The target is a DUF1828 domain-containing protein from Levilactobacillus.

Target sequence: MDTEARLRSYTNWLRQQYQITHLPDSNSDEISTPFLNHLNDNIRLYVSILNNDKIQLDDDGETLTNLELSGINLSAPLPMRIIQETCQNSAITQNEDTLQVISNTTNFPVIMHQLISTILRIDDISFLKLP

Starting minibinder: GVIHLTPDEFAEVVREALAAGASVAVVERKHMLDAIVRTEAEMRTYSAPPGVTPSLEVRDDGTARLTLRDADGREILVQTAPARRLRLVRNVPR

The predicted pose of the binder on its target:
């Protein structure tokens, strides 16, 4: 087995670690990812069709809310800077507590990868020793 | 990890957790209503559809009163606990 075949094996396995649940009340889909936050819960994403060919992907405010509930002051300079710079580097928007991206449907794999990466980096604030 | 519940199951989990002395944070989100239940041993998230509406009254005596209403407006939970063990967080976009 060469590296190309090993990569295909990984991506096939990875897809099977995700679960999709349709939420009819909000006409959206929940994606449960295999990635865990600092609470040991699966990171969840929400997919909504806005209009025409626009799609919204967001975390429903779960990331920042869970950090605050863990006692982290997100208004302190270092957490605030980490959130702002991580979102800027990945083209993710913070709307109140919600981390989101709105894009054309054709760019979905890229925006999903970037949102998951952003969530994980921001969740890592939970490991910092803060004054 | 996250456990999805019906409105009645959600109310029962919150009631039992508070009665057992756990800390409960109820988080109202656009897509879900979460209960994050913390004991000494673990922390667990339960989720319900957004048709359950929470409200919280914090009192001067250090207690808080949580009310959960279903989509028909029926009170499916009314529970009092020390305010340090019961929080309501609203995260609904405007």
């Amino acid at each position: 087995m060469d590296t190309e075949a090993r990569l295909r094996s990984y991506t096939n396995w990875l897809r099977q670690q995700y679960q999709i649940t349709h939420l009819p009340d909000s006409n959206s889909d929940e994606i449960s990812t295999p990635f865990l936050n600092h609470l040991n819960d699966n990171i969840r994403l929400y997919v909504s069709i806005l209009n025409n060919d626009k799609i919204q992907l967001d975390d429903d405010g779960e990331t920042l809310t869970n950090l605050e509930l863990s006692g982290i002051n997100l208004s302190a300079p270092l957490p605030m800077r980490i959130i702002q710079e991580t979102c800027q580097n990945s083209a993710i928007t913070q709307n109140e507590d919600t981390l989101q991206v709105i894009s054309n449907t054709t760019n979905f794999p890229v925006i999903m990868h970037q949102l998951i990466s952003t969530i994980l980096r921001i969740d890592d604030i939970s490991f910092l020793k803060l004054p | 990890g996250v456990i999805h519940l019906t409105p009645d199951e959600f109310a029962e989990v919150v009631r039992e957790a508070l009665a057992a002395g756990a800390s409960v944070a109820v988080v109202e989100r656009k897509h879900m209503l979460d209960a994050i239940v913390r004991t000494e041993a673990e922390m667990r998230t339960y989720s319900a559809p957004p048709g359950v509406t929470p409200s919280l009254e914090v009192r001067d005596d250090g207690t808080a009163r949580l009310t959960l209403r279903d989509a028909d407006g029926r009170e499916i939970l009314v529970q009092t606990a020390p305010a340090r063990r019961l929080r309501l967080v609203r995260n609904v976009p405007r």

All structures and binding effects here are computed, judged from modelled interfaces rather than measured.

## Step 1: K30M+I36V+M43N

Binder K30 hydrogen-bonds through its backbone to target D60, I36 grazes target N66 and L69, and M43 rests against target L39. The combined change is predicted to hurt binding. The model cannot place the variant reliably, so no single mutation can be blamed.

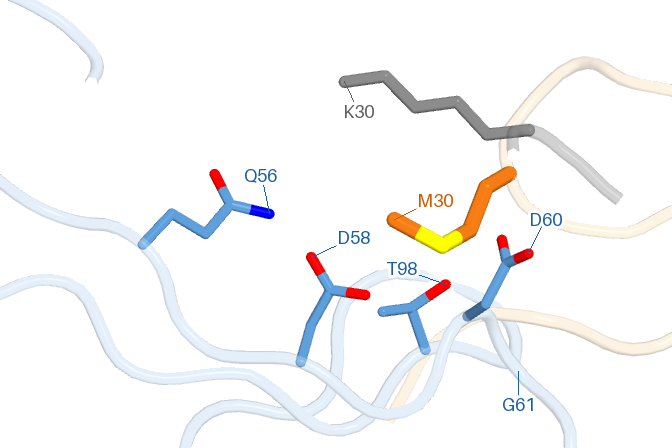
K30M overlaid on the earlier pose near D58, D60 and G61, with the old side chain gray, the new one orange and target residues blue. Only one of the repeated predictions is pictured each time, with dashes for its possible hydrogen bonds; the text follows the consensus of the predictions, so the two can differ.

## Step 2: R29I+V89L+V92A

Binder R29 lies against target D60 and E62, close to the like-charged R44. Binder V89 brushes target T65 and L69, and V92 has no lasting contact. After these mutations, the binder is expected to hold on more loosely than the starting design. No dependable pose emerges; removing a positive charge beside two acids is a plausible cause.

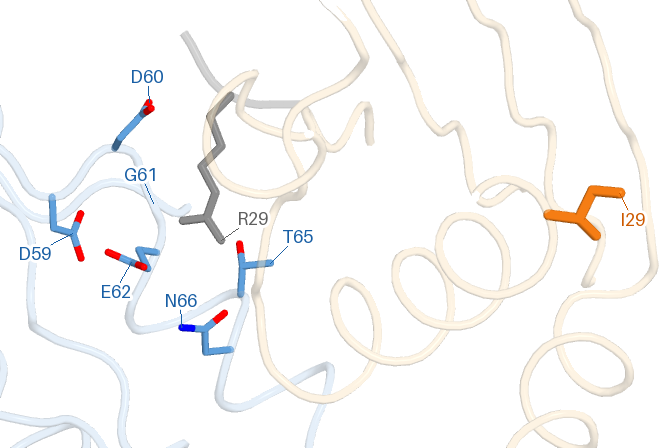
R29I overlaid on the earlier pose near target D60 and E62.

## Step 3: V2I+K30H

Binder V2 touches target R44, and K30 has its backbone bond to target D60. The predicted effect on binding is neutral, and the starting design stays. I2 also reaches target D41, while H30 keeps the backbone bond, which does not require a lysine.

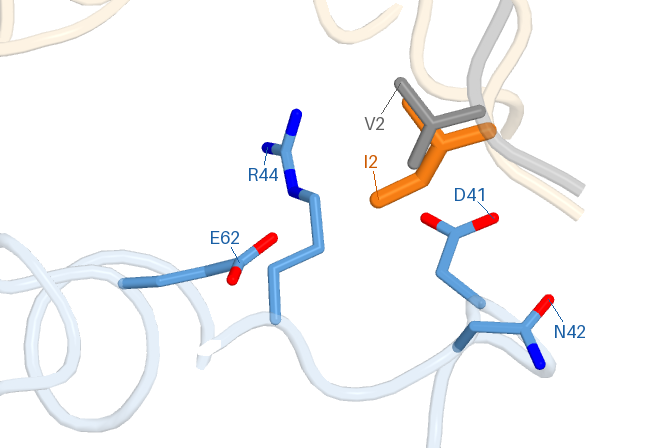
V2I with target D41, N42 and R44.

## Step 4: R29D+K30E

Both of these basic binder residues contact target D60. Under the double mutation, predicted affinity goes down. The binding mode becomes uncertain, probably because two new carboxylates are repelled by target D60 and E62.

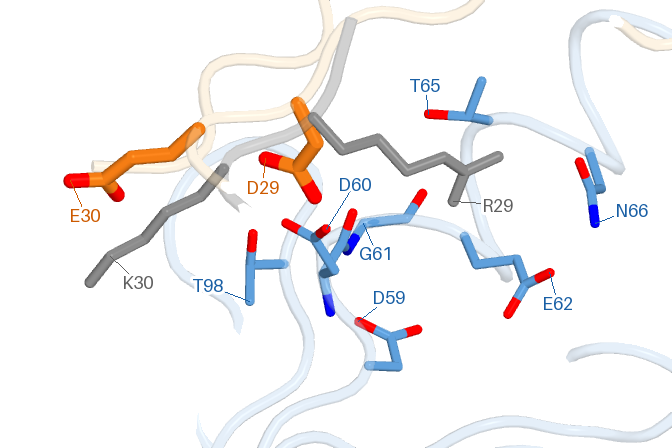
R29D+K30E overlaid on the earlier pose near target D59, D60 and E62.

## Step 5: G1K+H4Y

Binder G1 only skims target D41 and N42, and H4 hydrogen-bonds to target E30. With G1K+H4Y in place, modelled binding is far stronger, and this becomes the best design so far.

K1 makes a backbone-to-backbone hydrogen bond with target N40, a backbone bond to D41 and a further hydrogen bond to N42. Y4 keeps the bond to target E30 and adds close packing against it. Together they seem to fasten the binder's N-terminus, though their shares cannot be separated.

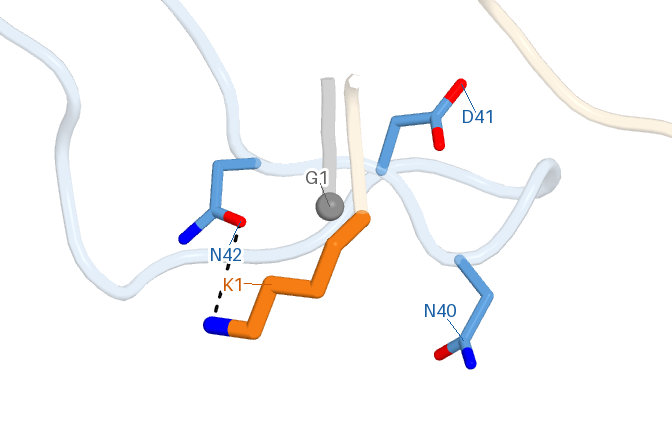
G1K with target N40, D41 and N42.

## Step 6: K1L+R29A+T45Y

Binder K1 bonds to the target's N40–N42 loop, R29 now forms a salt bridge with target D60, and T45 hydrogen-bonds to target D41. Put simply, the binder is predicted to stick far less tightly. The model finds no convincing placement, perhaps because three polar contact residues change at once.

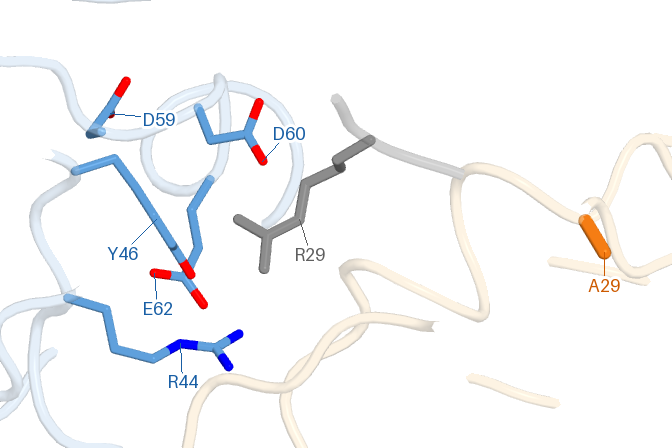
R29A overlaid on the earlier pose near target R44, D60 and E62.

## Step 7: H31D+V89R

Binder H31 nestles against target L23, Y46 and D60, hydrogen-bonds to S26 and S28, and makes a backbone bond to D60. Binder V89 lightly touches target T65 and L69. The change is predicted to hurt binding.

D31 keeps target L23 and S26 but leaves Y46 and D60, bonding to the backbone of D25 and S26 beside D25's negative charge. Binder R89 meets target L69, and K30 gains a salt bridge with target D58, but binder K1, V27 and M32 each lose a contact. The aspartate appears to be pushed out of an acidic site.

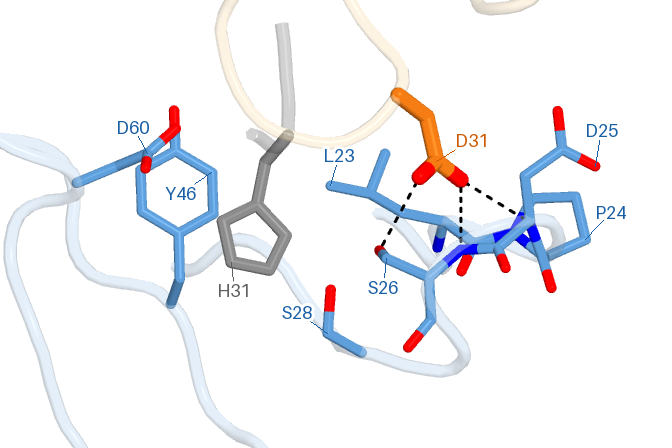
H31D with target L23, D25, S26, Y46 and D60.

## Step 8: K1Y+V27T+S47N

Binder K1 holds the target's N40–N42 loop, V27 leans on target T65, and S47 hydrogen-bonds to target R44. After these mutations, the modelled grip is far looser than that of the best design so far. Three separate contact points change and no reliable pose remains, leaving the cause open.

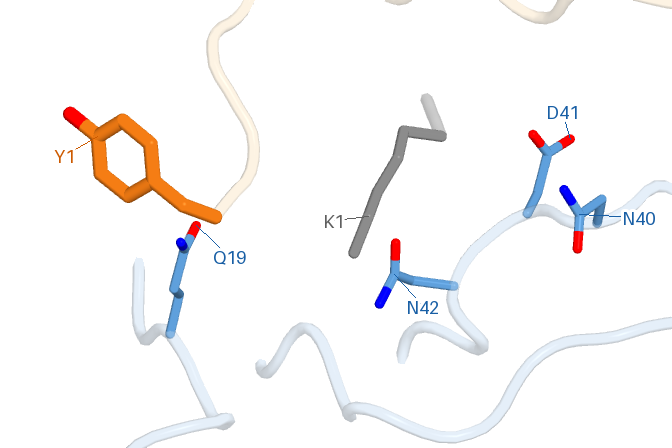
K1Y overlaid on the earlier pose near target N40, D41 and N42.

## Step 9: H31D+S47D

Binder H31 sits among target L23, S26, S28, Y46 and D60, and S47 bonds to target R44. The computed effect on binding is a large reduction. The complex cannot be modelled with confidence. D47 could in principle pair with target R44, but nothing suggests it offsets an acid at position 31.

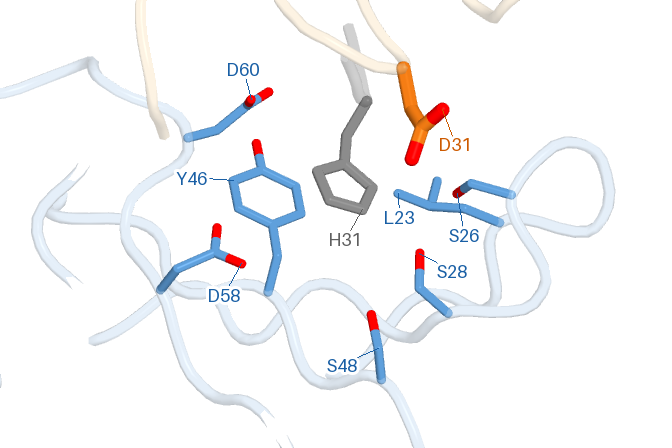
H31D overlaid on the earlier pose near target Y46, D58 and D60.

## Step 10: H31M

Only binder H31 changes, the residue bonded to target S26, S28 and D60. Under H31M, predicted affinity drops sharply, and the model settles on no clear pose. Methionine offers bulk but cannot replace histidine's side-chain hydrogen bonds, which suggests this site needs a polar partner.

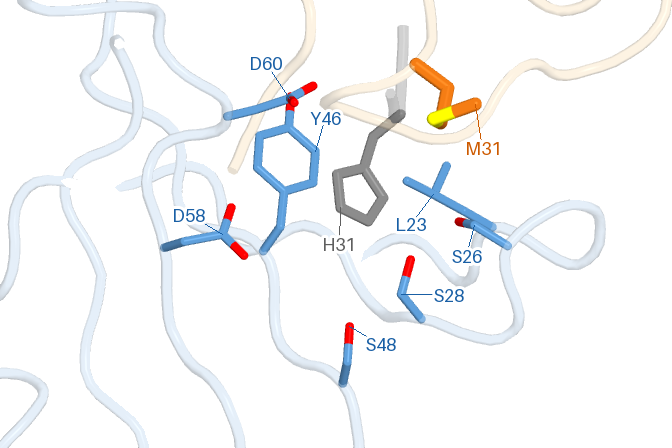
H31M overlaid on the earlier pose near target S26, S28 and Y46.

## Step 11: M43V

Binder M43 lies against target L39. With M43V in place, predicted binding is about the same as for the best design so far, and the mutation is not kept. The shorter valine scarcely reaches L39, while binder R38 gains a hydrogen bond to target S70. Either the L39 contact matters little or the new bond compensates.

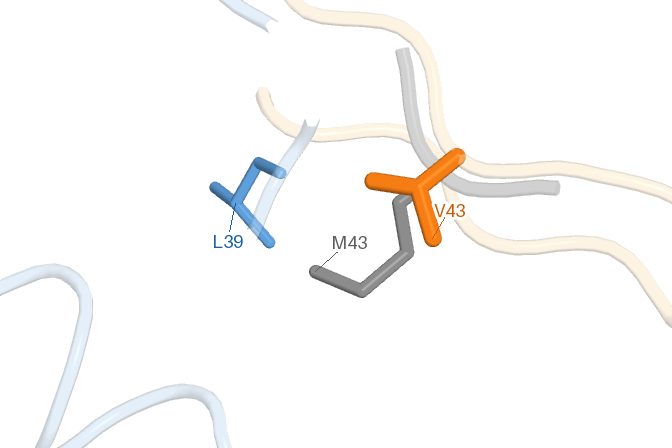
M43V with target L39.

## Step 12: M32R

Binder M32 makes nonpolar contact with target L23 and Y46. Put simply, M32R is expected to make the binder stick more tightly, and it is carried forward.

R32 stays against target Y46 and forms a salt bridge with E30. That pairing apparently outweighs the nearby positive charge of target R44, the lost L23 contact and binder Y4's lost packing against E30.

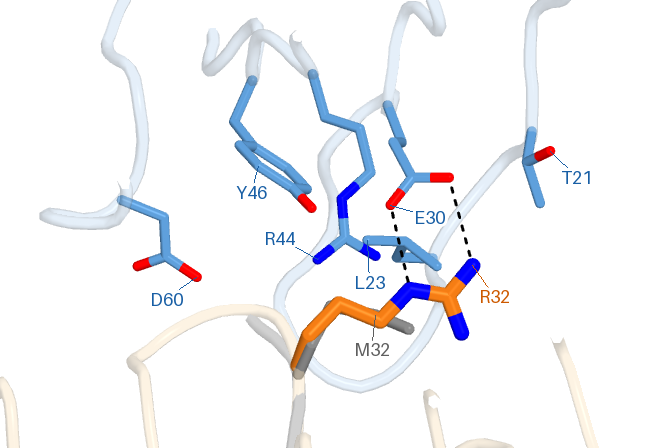
M32R with target L23, E30, R44 and Y46.

## Step 13: F10I+H31R+R90Q

Binder H31 bonds to target S26, S28 and D60 and touches Y46; binder F10 and R90 make no consistent target contact. The change is predicted to help binding, and all three mutations are kept.

R31 forms salt bridges with target D58 and D60, hydrogen-bonds to S48, keeps the backbone bond to D60, and lies along L23, S26 and Y46. Binder V2, K30 and R38 each lose a hydrogen bond. I10 and Q90 stay out of the interface, so the arginine's reach to both acids is the likeliest explanation, although it is not tested alone.

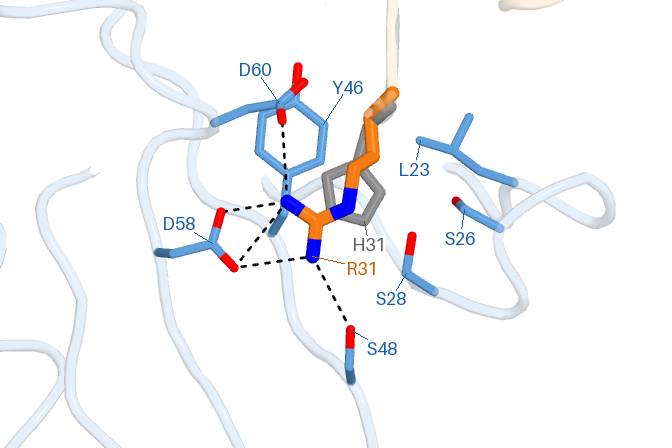
H31R with target S48, Y46, D58 and D60.

## Step 14: K1W+R38Y+S47K

Binder K1 makes backbone bonds with target N40 and D41, R38 has no stable contact, and S47 bonds to target R44. After these mutations, the binder is predicted to hold on far more loosely than the best design so far.

W1 loses those bonds and only grazes target Q19 and N42, and Y38 finds no partner. K47 pairs with target D41 but presses against the positive R44. Binder V2 slips from target D41 and R44 to N42, and A25 leaves target L69. New hydrogen bonds from binder Y4 and R29 seem unable to make up for the dislodged N-terminus.

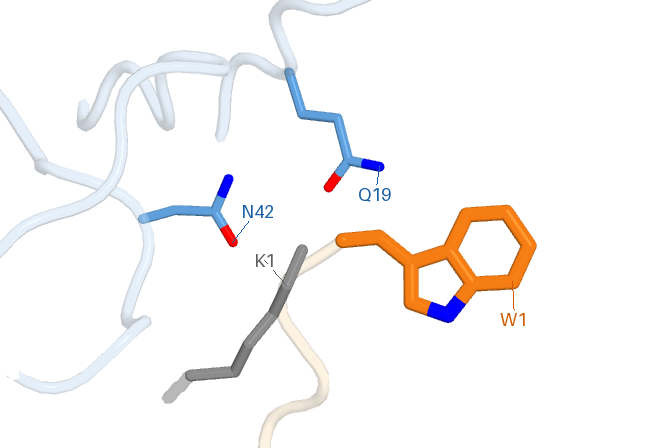
K1W with target Q19 and N42, the old binder overlaid on the new pose.

## Step 15: R29A+R32K+D34K

Binder R29, R32 and D34 form salt bridges with target D60, E30 and R44, respectively. The predicted effect on binding is a large reduction. No trustworthy pose is found. Plausibly, A29 gives up one bridge while K34 turns another into repulsion.

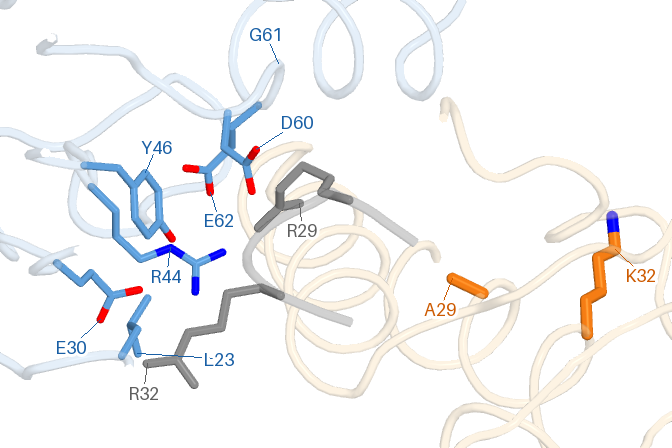
R29A+R32K overlaid on the earlier pose near target E30, R44 and D60.

## Step 16: Y4R+R38Q

Binder Y4 hydrogen-bonds to target E30, and R38 has no persistent partner. Under Y4R+R38Q, computed affinity goes down. R4 gains a salt bridge with target E30 and a hydrogen bond to T21, while Q38 makes no steady contact. These contacts do not explain the loss, though a second arginine may crowd the positive charges of binder R32 and target R44.

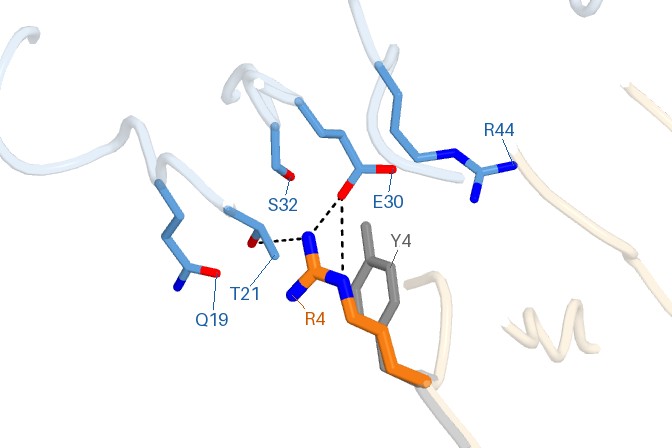
Y4R with target T21, E30 and R44.

## The resulting design

The best design overall comes from step 13 and carries G1K+H4Y+F10I+H31R+M32R+R90Q. Its interface is modelled confidently, and its predicted binding is far better than at the start.

Final sequence: KVIYLTPDEIAEVVREALAAGASVAVVERKRRLDAIVRTEAEMRTYSAPPGVTPSLEVRDDGTARLTLRDADGREILVQTAPARRLRLVQNVPR

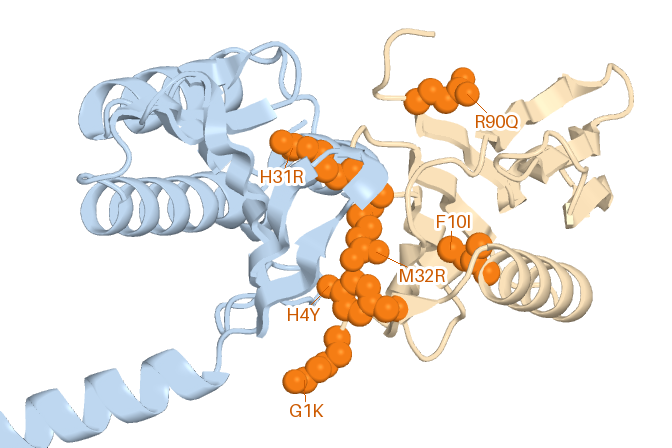
The final complex, with the target pale blue, the binder pale orange and side chains that differ from the start as orange spheres.

## What this target wants

The predictions favor a basic binder loop facing the target's acids: R29 against target D60, R31 between D58 and D60, and R32 against E30. At the N-terminus they favor K1, whose backbone bonds to the target's N40–D41 loop, together with Y4 bonded to target E30. Binder D34 and S47 meet target R44, and T45 meets target D41. These three seem worth keeping, though they are only changed in combination with other mutations. Binder positions 2, 30 and 43 show some tolerance.

The predictions disfavor methionine at binder position 31 and every variant with an acid at 29–31. Variants that replace R29, or swap K1 for a hydrophobic or aromatic residue, also fare worse, always alongside other mutations. Positive charge appears useful only where well placed: variants with new basic residues at binder positions 4, 34 or 47, near target R44, are all predicted to bind more weakly.